Changes to a nanobody against L-fuculose phosphate aldolase

Target, L-fuculose phosphate aldolase from Gammaproteobacteria: MERTRLSREIIETCLEMTRLGLNQGTAGNVSTRFENGMLITPSGIPYERMTENMIVFIDGNGKHEEGKLPSSEWRFHMAAYQSRPDANAVVHNHAVHLHGSFHS

Starting nanobody, numbered sequentially along the chain: QVQLVESGGGLVQAGGSLRLSCAASGRTNSILAIGWFRQAQGKEREFVATIVFPGSRTYYTNSVKGRFTISRDDATNTVYLQMNSLKPEDTAIYYCAAAEGIILIPGNVELLADYWGQGTQVTVSS

Predicted structure:
């Protein structure tokens, strides 16, 4: 199933970023275009615990699946897809800060 | 914050080679890609090449494919651009750029560049 394959690719990208030392295992977010919206990493799930069913769908109107919390940066990803109709994936990292002080 | 320092520019005859370096320092652990852009006098800045750190994937603008090679030394946090078979139209200021975000497009990538170096002049005489 295409959603399952794309969700697996998202998780693999997150794990590769961690192996390369590019984030702290939960700091980055990855999305891919799917149907009229996108699939995106969830909030606050460590990459090693992330499974395909945890990946969140957000439609073109910004509505996400009930009971799931997408990455807090989902609007940044959606804006990228809207500005570039040929985009098929977006990857974004965060600067690492002390716990509880991450705010801008 | 991230600082980028370019080096290796200069004057060279057509057909010659140069190797540009981009040394990155500071809080580099969030950088997903480093690439090169160039700006010729009177023209807009254009993409040249990038290396995307996950998977070490490389991308080049068409006019430099087969002549330029981008590479990275993880130990020194430095990205290189080897420029071979240089042509007068390669004359430009070359800028290094670092991105914490990328957009993947079929066969290509766009850097959401957050940090820029000062630029280094490359001049190719005929």
């Amino acid at each position: 199933m295409e959603r399952t394959r794309l969700s697996r690719e998202i998780i693999e990208t997150c794990l590769e970023m961690t192996r390369l030392g590019l984030n702290q295992g939960t700091a980055g977010n990855v999305s891919t275009r799917f149907e009229n919206g996108m699939l995106i990493t969830p909030s606050g799930i460590p990459y090693e615990r992330m499974t395909e069913n945890m990946i969140v769908f957000i439609d073109g109107n910004g509505k996400h699946e009930e009971g799931k919390l997408p990455s807090s940066e989902w609007r940044f990803h959606m804006a990228a897809y809207q500005s570039r109709p040929d985009a098929n994936a977006v990857v974004h990292n965060h600067a690492v800060h002390l716990h509880g002080s991450f705010h801008s | 914050q991230v600082q980028l320092v370019e080096s290796g520019g200069g004057l060279v005859q057509a057909g010659g080679s140069l190797r540009l370096s981009c040394a990155a320092s500071g809080r580099t652990n969030s950088i997903l890609a480093i690439g090169w852009f160039r700006q010729a006098q009177g023209k807009e800045r254009e993409f040249v090449a990038t290396i995307v750190f996950p998977g070490s994937r490389t991308y080049y603008t068409n006019s430099v494919k087969g002549r330029f090679t981008i590479s990275r030394d993880d130990a020194t946090n430095t990205v290189y651009l080897q420029m071979n078979s240089l042509k007068p139209e390669d004359t430009a200021i070359y800028y290094c750029a670092a991105a914490e975000g990328i957009i993947l497009i079929p066969g290509n990538v766009e850097l959401l560049a957050d940090y820029w170096g000062q630029g280094t002049q490359v001049t190719v005489s005929s």

Every structure and outcome here came from computational prediction, and none was measured in an assay.

The first mutant, L to F at position 32 in the binder's CDR1, was predicted to weaken binding greatly. L32 had rested against target V91, H92 and N93. The phenylalanine kept V91 and reached M17 but lost H92 and N93, so the larger, rigid ring probably fitted this spot poorly. L32 stayed.

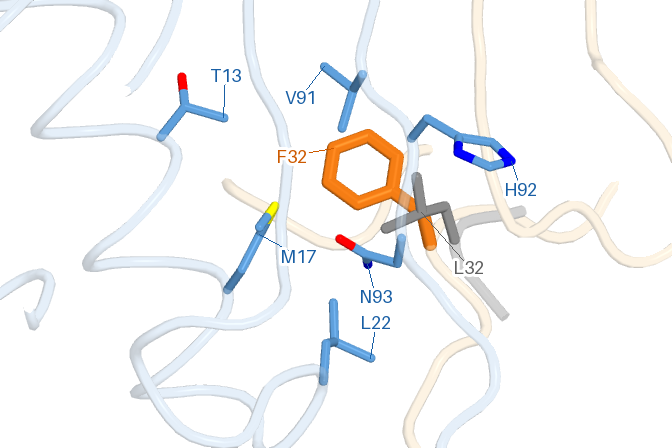
L to F at position 32 near target M17, V91, H92 and N93, with the old side chain gray, the new one orange and the target's residues blue. Here and below, any dashes link polar atoms that lie close in one sampled model; some don't hold up in repeat predictions, and the text doesn't count them.

With I to L at position 102, in CDR3, predicted binding stayed put. Both residues made a backbone-to-backbone hydrogen bond with target V91, though only isoleucine also packed against it. The backbone bond appeared to matter more than that packing, and I102 was retained.

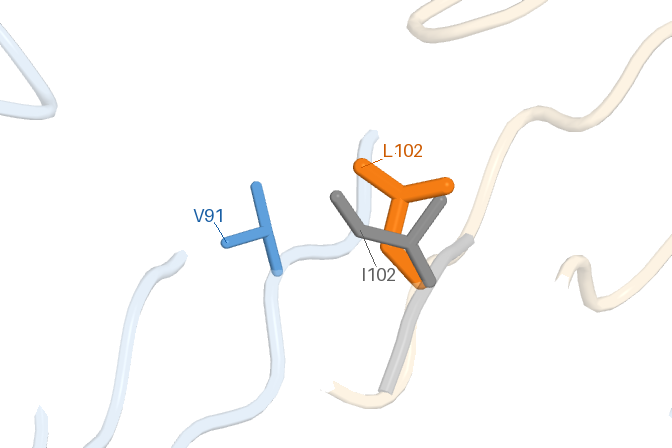
I to L at position 102, beside target V91.

Modelling suggested that P to I at position 54, in CDR2, enhanced recognition of the target. Proline had leaned on target L22, whereas isoleucine lay against E16 and M17 in a target helix. The gain could have come from the new contacts or from freeing the loop of proline's rigid ring. This mutant became the best design so far.

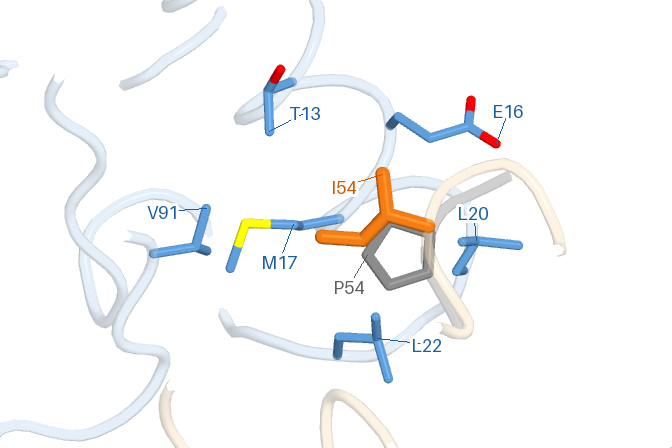
P to I at position 54, with target E16, M17 and L22.

E to T at position 100, in CDR3, seemed neutral for predicted binding. Either residue bonded to target N93 from backbone to backbone, an interaction that needs no particular side chain. The change was not kept.

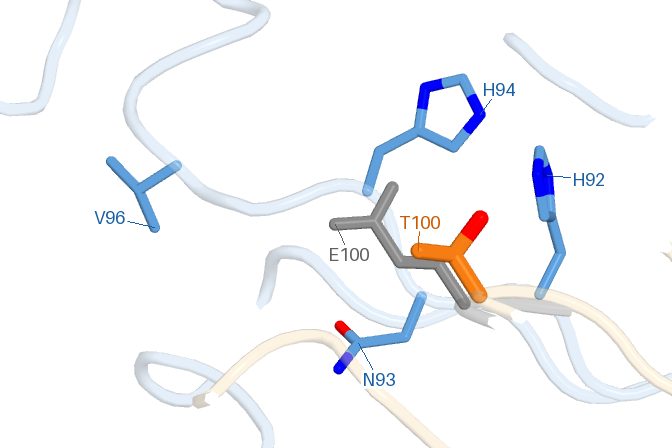
E to T at position 100, near target H92, N93 and H94.

N to S at position 29, in CDR1, left predicted binding much as it was. Asparagine had only grazed target G21, L22, N23 and N93, and serine did likewise, with Q24 in place of N23. Binder F53 picked up packing on target L22, to no evident benefit. N29 remained.

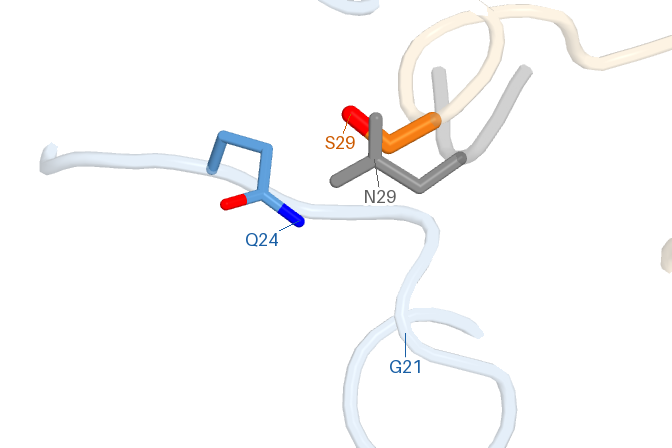
N to S at position 29, with target G21 and Q24.

For L to F at position 104, in CDR3, predicted binding went up. Phenylalanine preserved the backbone hydrogen bonds to target N88 and A89 and the packing on A89, and it also reached V91. Binder I102 lost its packing on target V91, and binder I103 its packing on V90, but the ring's broader cover of this nonpolar strand apparently outweighed both. This mutant, carrying I54 and F104, became the best design so far.

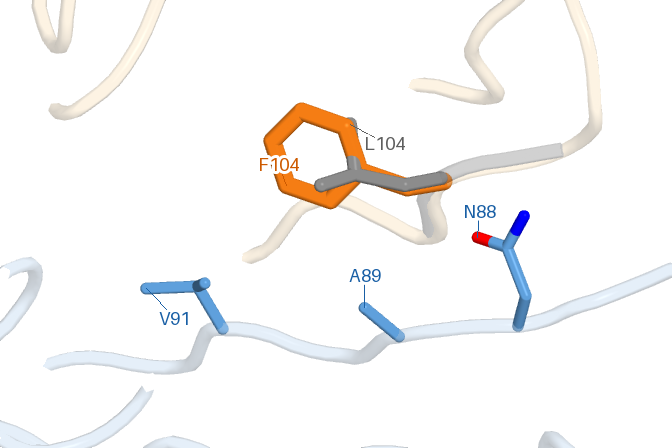
L to F at position 104, against target N88, A89 and V91.

The model suggested that I to L at position 54 made little difference to recognition. In the best design so far, I54 sat against target T13 and M17, while leucine met E16, M17 and L22. The site seemed to accept either hydrophobic shape, and I54 was kept.

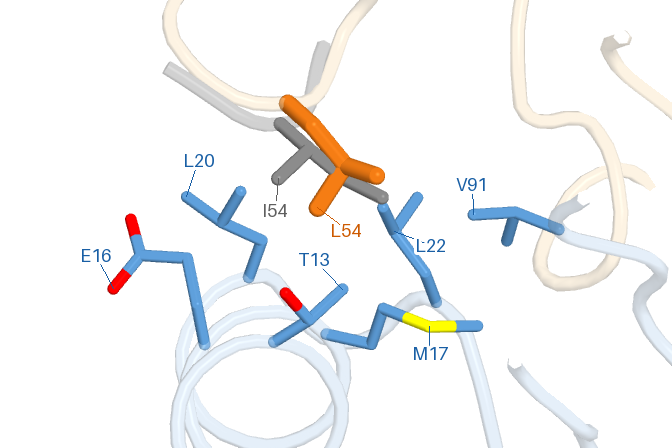
I to L at position 54, among target T13, E16, M17 and L22.

P to L at position 106, in CDR3, appeared to hurt predicted binding. Proline had nestled against target D86, but leucine only brushed D86 and N88. Besides that contact, the proline ring may have held the binder loop in a useful shape. The change was dropped.

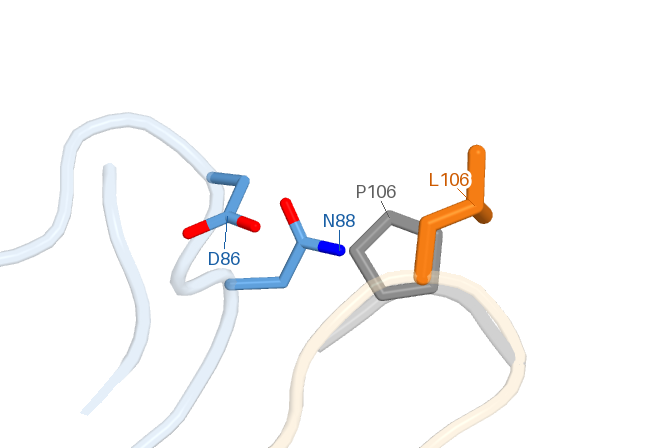
P to L at position 106, near target D86 and N88.

I to N at position 54 left modelled binding about level. The polar asparagine gave up the packing on target T13 and M17 and made only glancing contact with L20 and L22, while binder F53 moved onto M17. That neighbor may have compensated. Since isoleucine, leucine and asparagine fared alike, the earlier gain perhaps owed more to removing proline than to hydrophobic packing at position 54. I54 stayed.

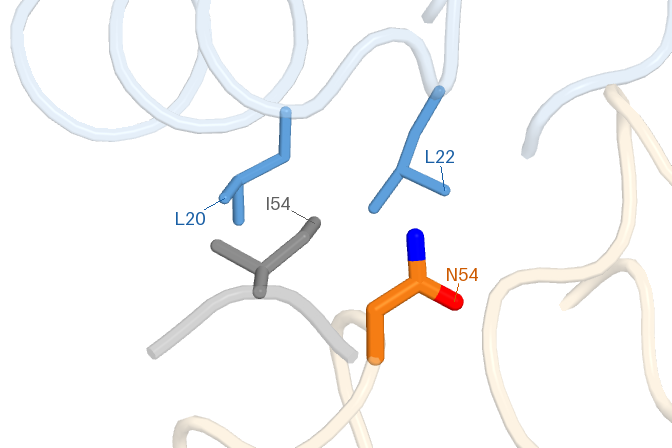
I to N at position 54 near target L20 and L22, with the old binder laid onto the new pose.

With E to S at position 100, predicted binding held steady. The backbone bond to target N93 survived the shorter, uncharged side chain. Binder I103 regained its packing on target V90 without a clear effect, and E100 was retained.

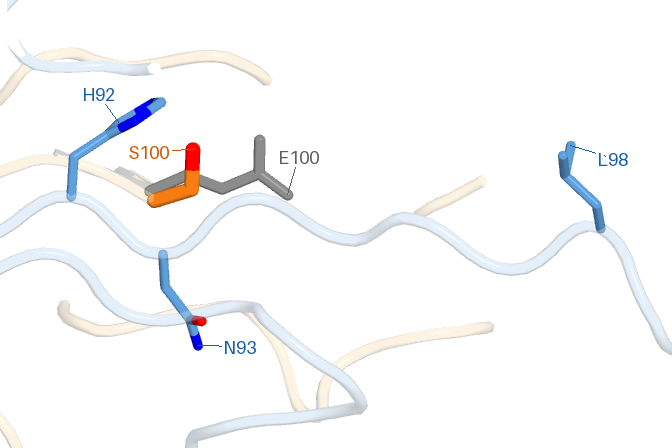
E to S at position 100, with target H92, N93 and L98.

Modelling suggested that G to N at position 55, in CDR2, did not affect recognition. Although G55 had hydrogen-bonded to target E16 in the starting design, it had no lasting contact in the best design so far, and asparagine made none either. Binder I54 gained packing on target V91, but the change was not carried forward.

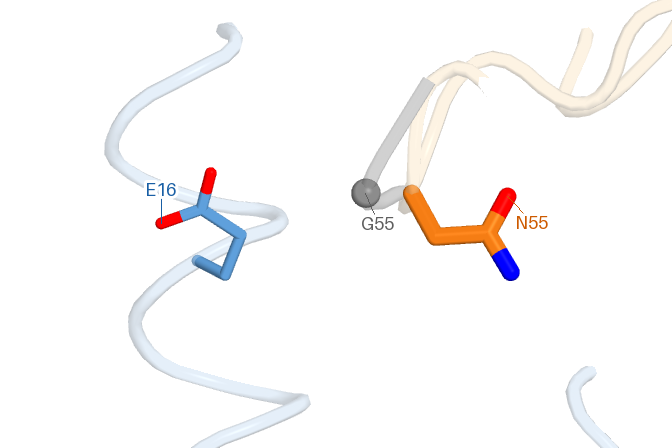
G to N at position 55, near target E16.

E to N at position 100 looked neutral in the binding prediction. The backbone again held target N93, and trading an acid for an amide had no apparent cost. The best design so far was unchanged.

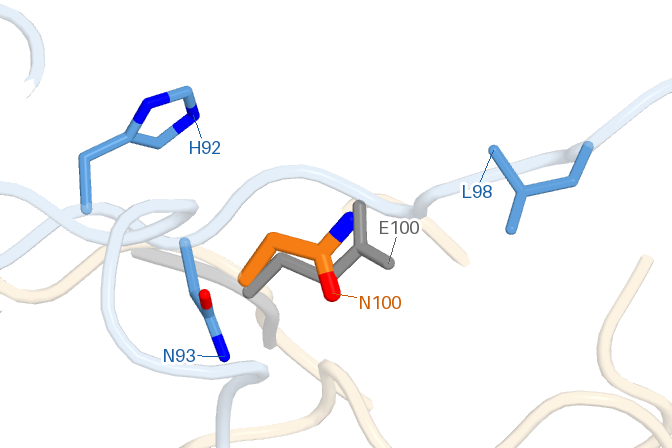
E to N at position 100, with target H92, N93 and L98.

F to E at position 104 was predicted to weaken binding to the target. Glutamate kept the backbone bonds to target N88 and A89 and still packed on A89, but it lost V91, which binder I102 contacted instead. A charged group was probably a poor substitute for an aromatic ring on this nonpolar surface, in keeping with the earlier gain when position 104 reached V91. F104 stayed.

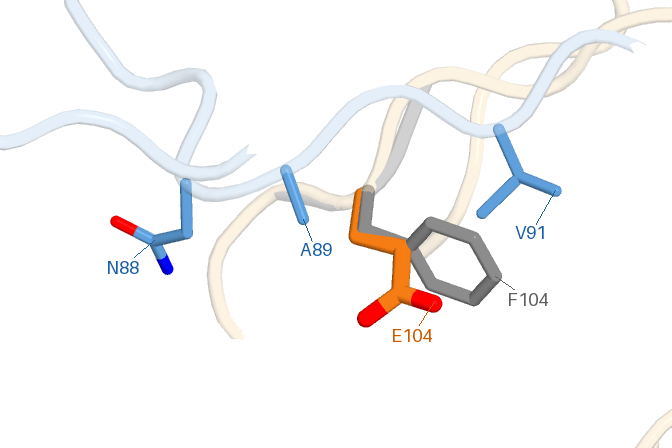
F to E at position 104, against target N88, A89 and V91.

For E to T at position 100, this time with F104 present, predicted binding again stayed put. The backbone bond to target N93 persisted, and binder I103 added packing on target V90. E100 was left in place.

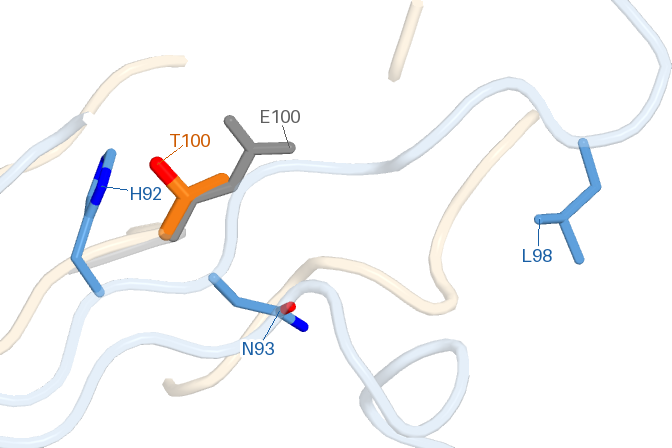
E to T at position 100, beside target H92, N93 and L98.

The model suggested that I to E at position 103, in CDR3, severely hindered recognition. Isoleucine had been tucked against target A80 and A87. Glutamate kept A80, lost A87 and lay against R84 without forming a salt bridge. The likely cost was placing a charge in a largely nonpolar recess, which the nearby arginine did not offset. I103 was retained.

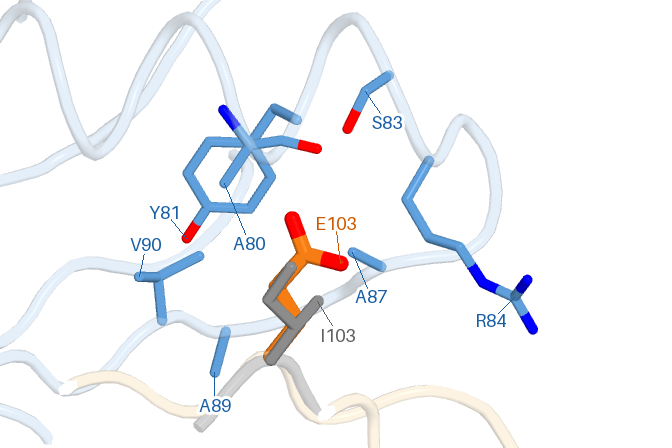
I to E at position 103, among target A80, R84, A87 and V90.

G to Y at position 101, in CDR3, appeared to hurt predicted binding badly. Glycine had made only faint contact with target V91 and H92. Tyrosine packed on target F76, V90 and H92, and binder I103 gained V90, but binder L112 lost its hold on F76. The bulky ring may have crowded out L112 or strained a backbone that needed glycine, so the added contacts were no guide to the outcome. G101 stayed.

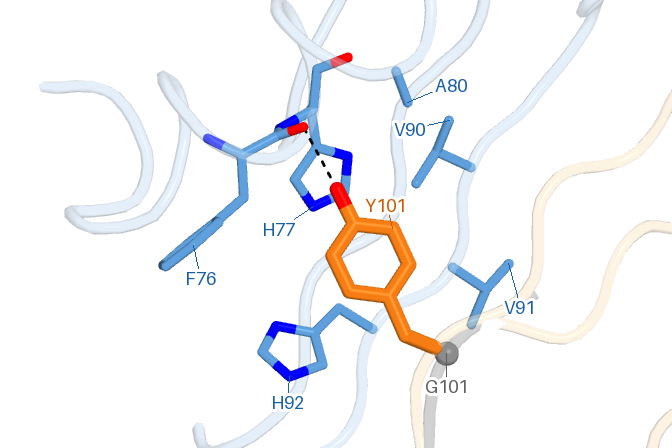
G to Y at position 101, with target F76, V90 and H92.

S to T at position 30, in CDR1, left predicted binding essentially unchanged. Serine had made a backbone hydrogen bond to target N93 and packed on H94. Threonine instead packed on N93 and A95, apparently an even trade. S30 was kept.

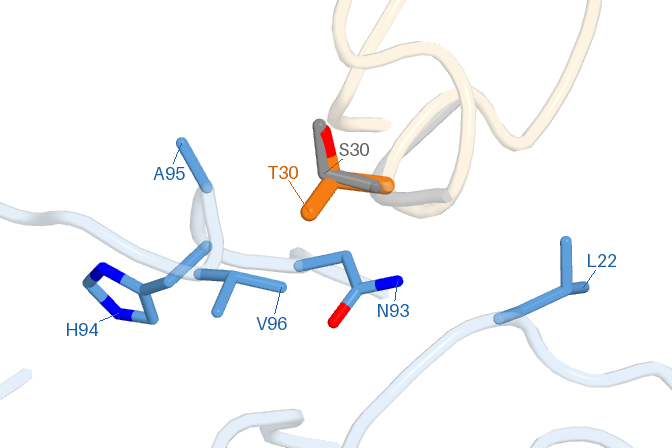
S to T at position 30, near target N93, H94 and A95.

With I to L at position 31, also in CDR1, predicted binding stayed about the same. Both side chains merely skimmed target L22, so their different branching probably had little to act on. The change was not adopted.

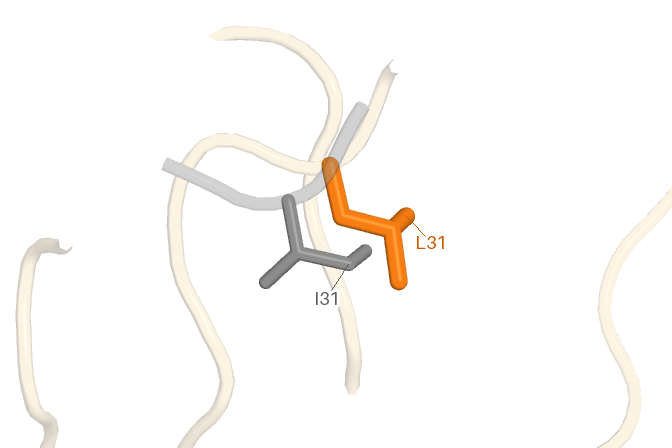
I to L at position 31, with no target residue close enough to be drawn.

The best design overall carried two changes, P to I at position 54 and L to F at position 104. It was predicted to bind far better than the starting nanobody, and its interface was modelled with confidence.

Final sequence: QVQLVESGGGLVQAGGSLRLSCAASGRTNSILAIGWFRQAQGKEREFVATIVFIGSRTYYTNSVKGRFTISRDDATNTVYLQMNSLKPEDTAIYYCAAAEGIIFIPGNVELLADYWGQGTQVTVSS

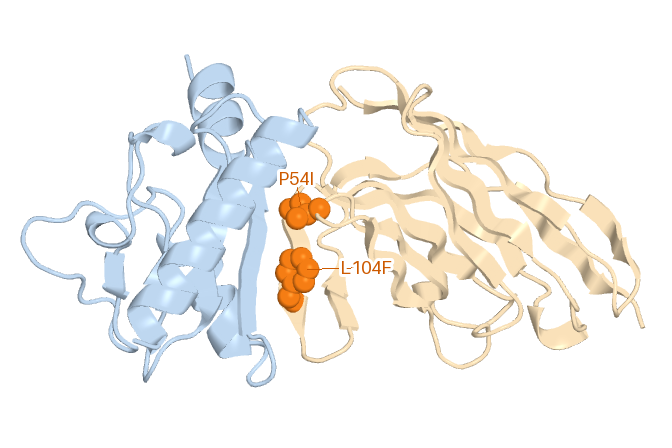
The whole final complex, with the target pale blue, the binder pale orange and the side chains at changed positions 54 and 104 as orange spheres.

Overall, the predictions favored a binder whose CDR3 ran along target N88 to N93, with backbone hydrogen bonds from positions 100, 102 and 104. Along that stretch they favored an aromatic side chain at 104 over target A89 and V91, a hydrophobic one at 103 against A80 and A87, and glycine at 101. Proline at 106 beside target D86 and leucine at 32 against V91 to N93 each beat the one alternative tried. Binder F53 on target L22, I105 on R84 and D86, L112 on F76 and the salt bridge from E110 to R84 also belonged to the final interface, but these positions were never varied.

The predictions preferred isoleucine to proline at binder position 54, where leucine and asparagine did about as well as isoleucine, and they tolerated the changes tried at 29, 30, 31, 55, 100 and 102. They argued against a negative charge at 103 or 104, a bulky aromatic ring at 32 or 101, and giving up the proline at 106 for leucine.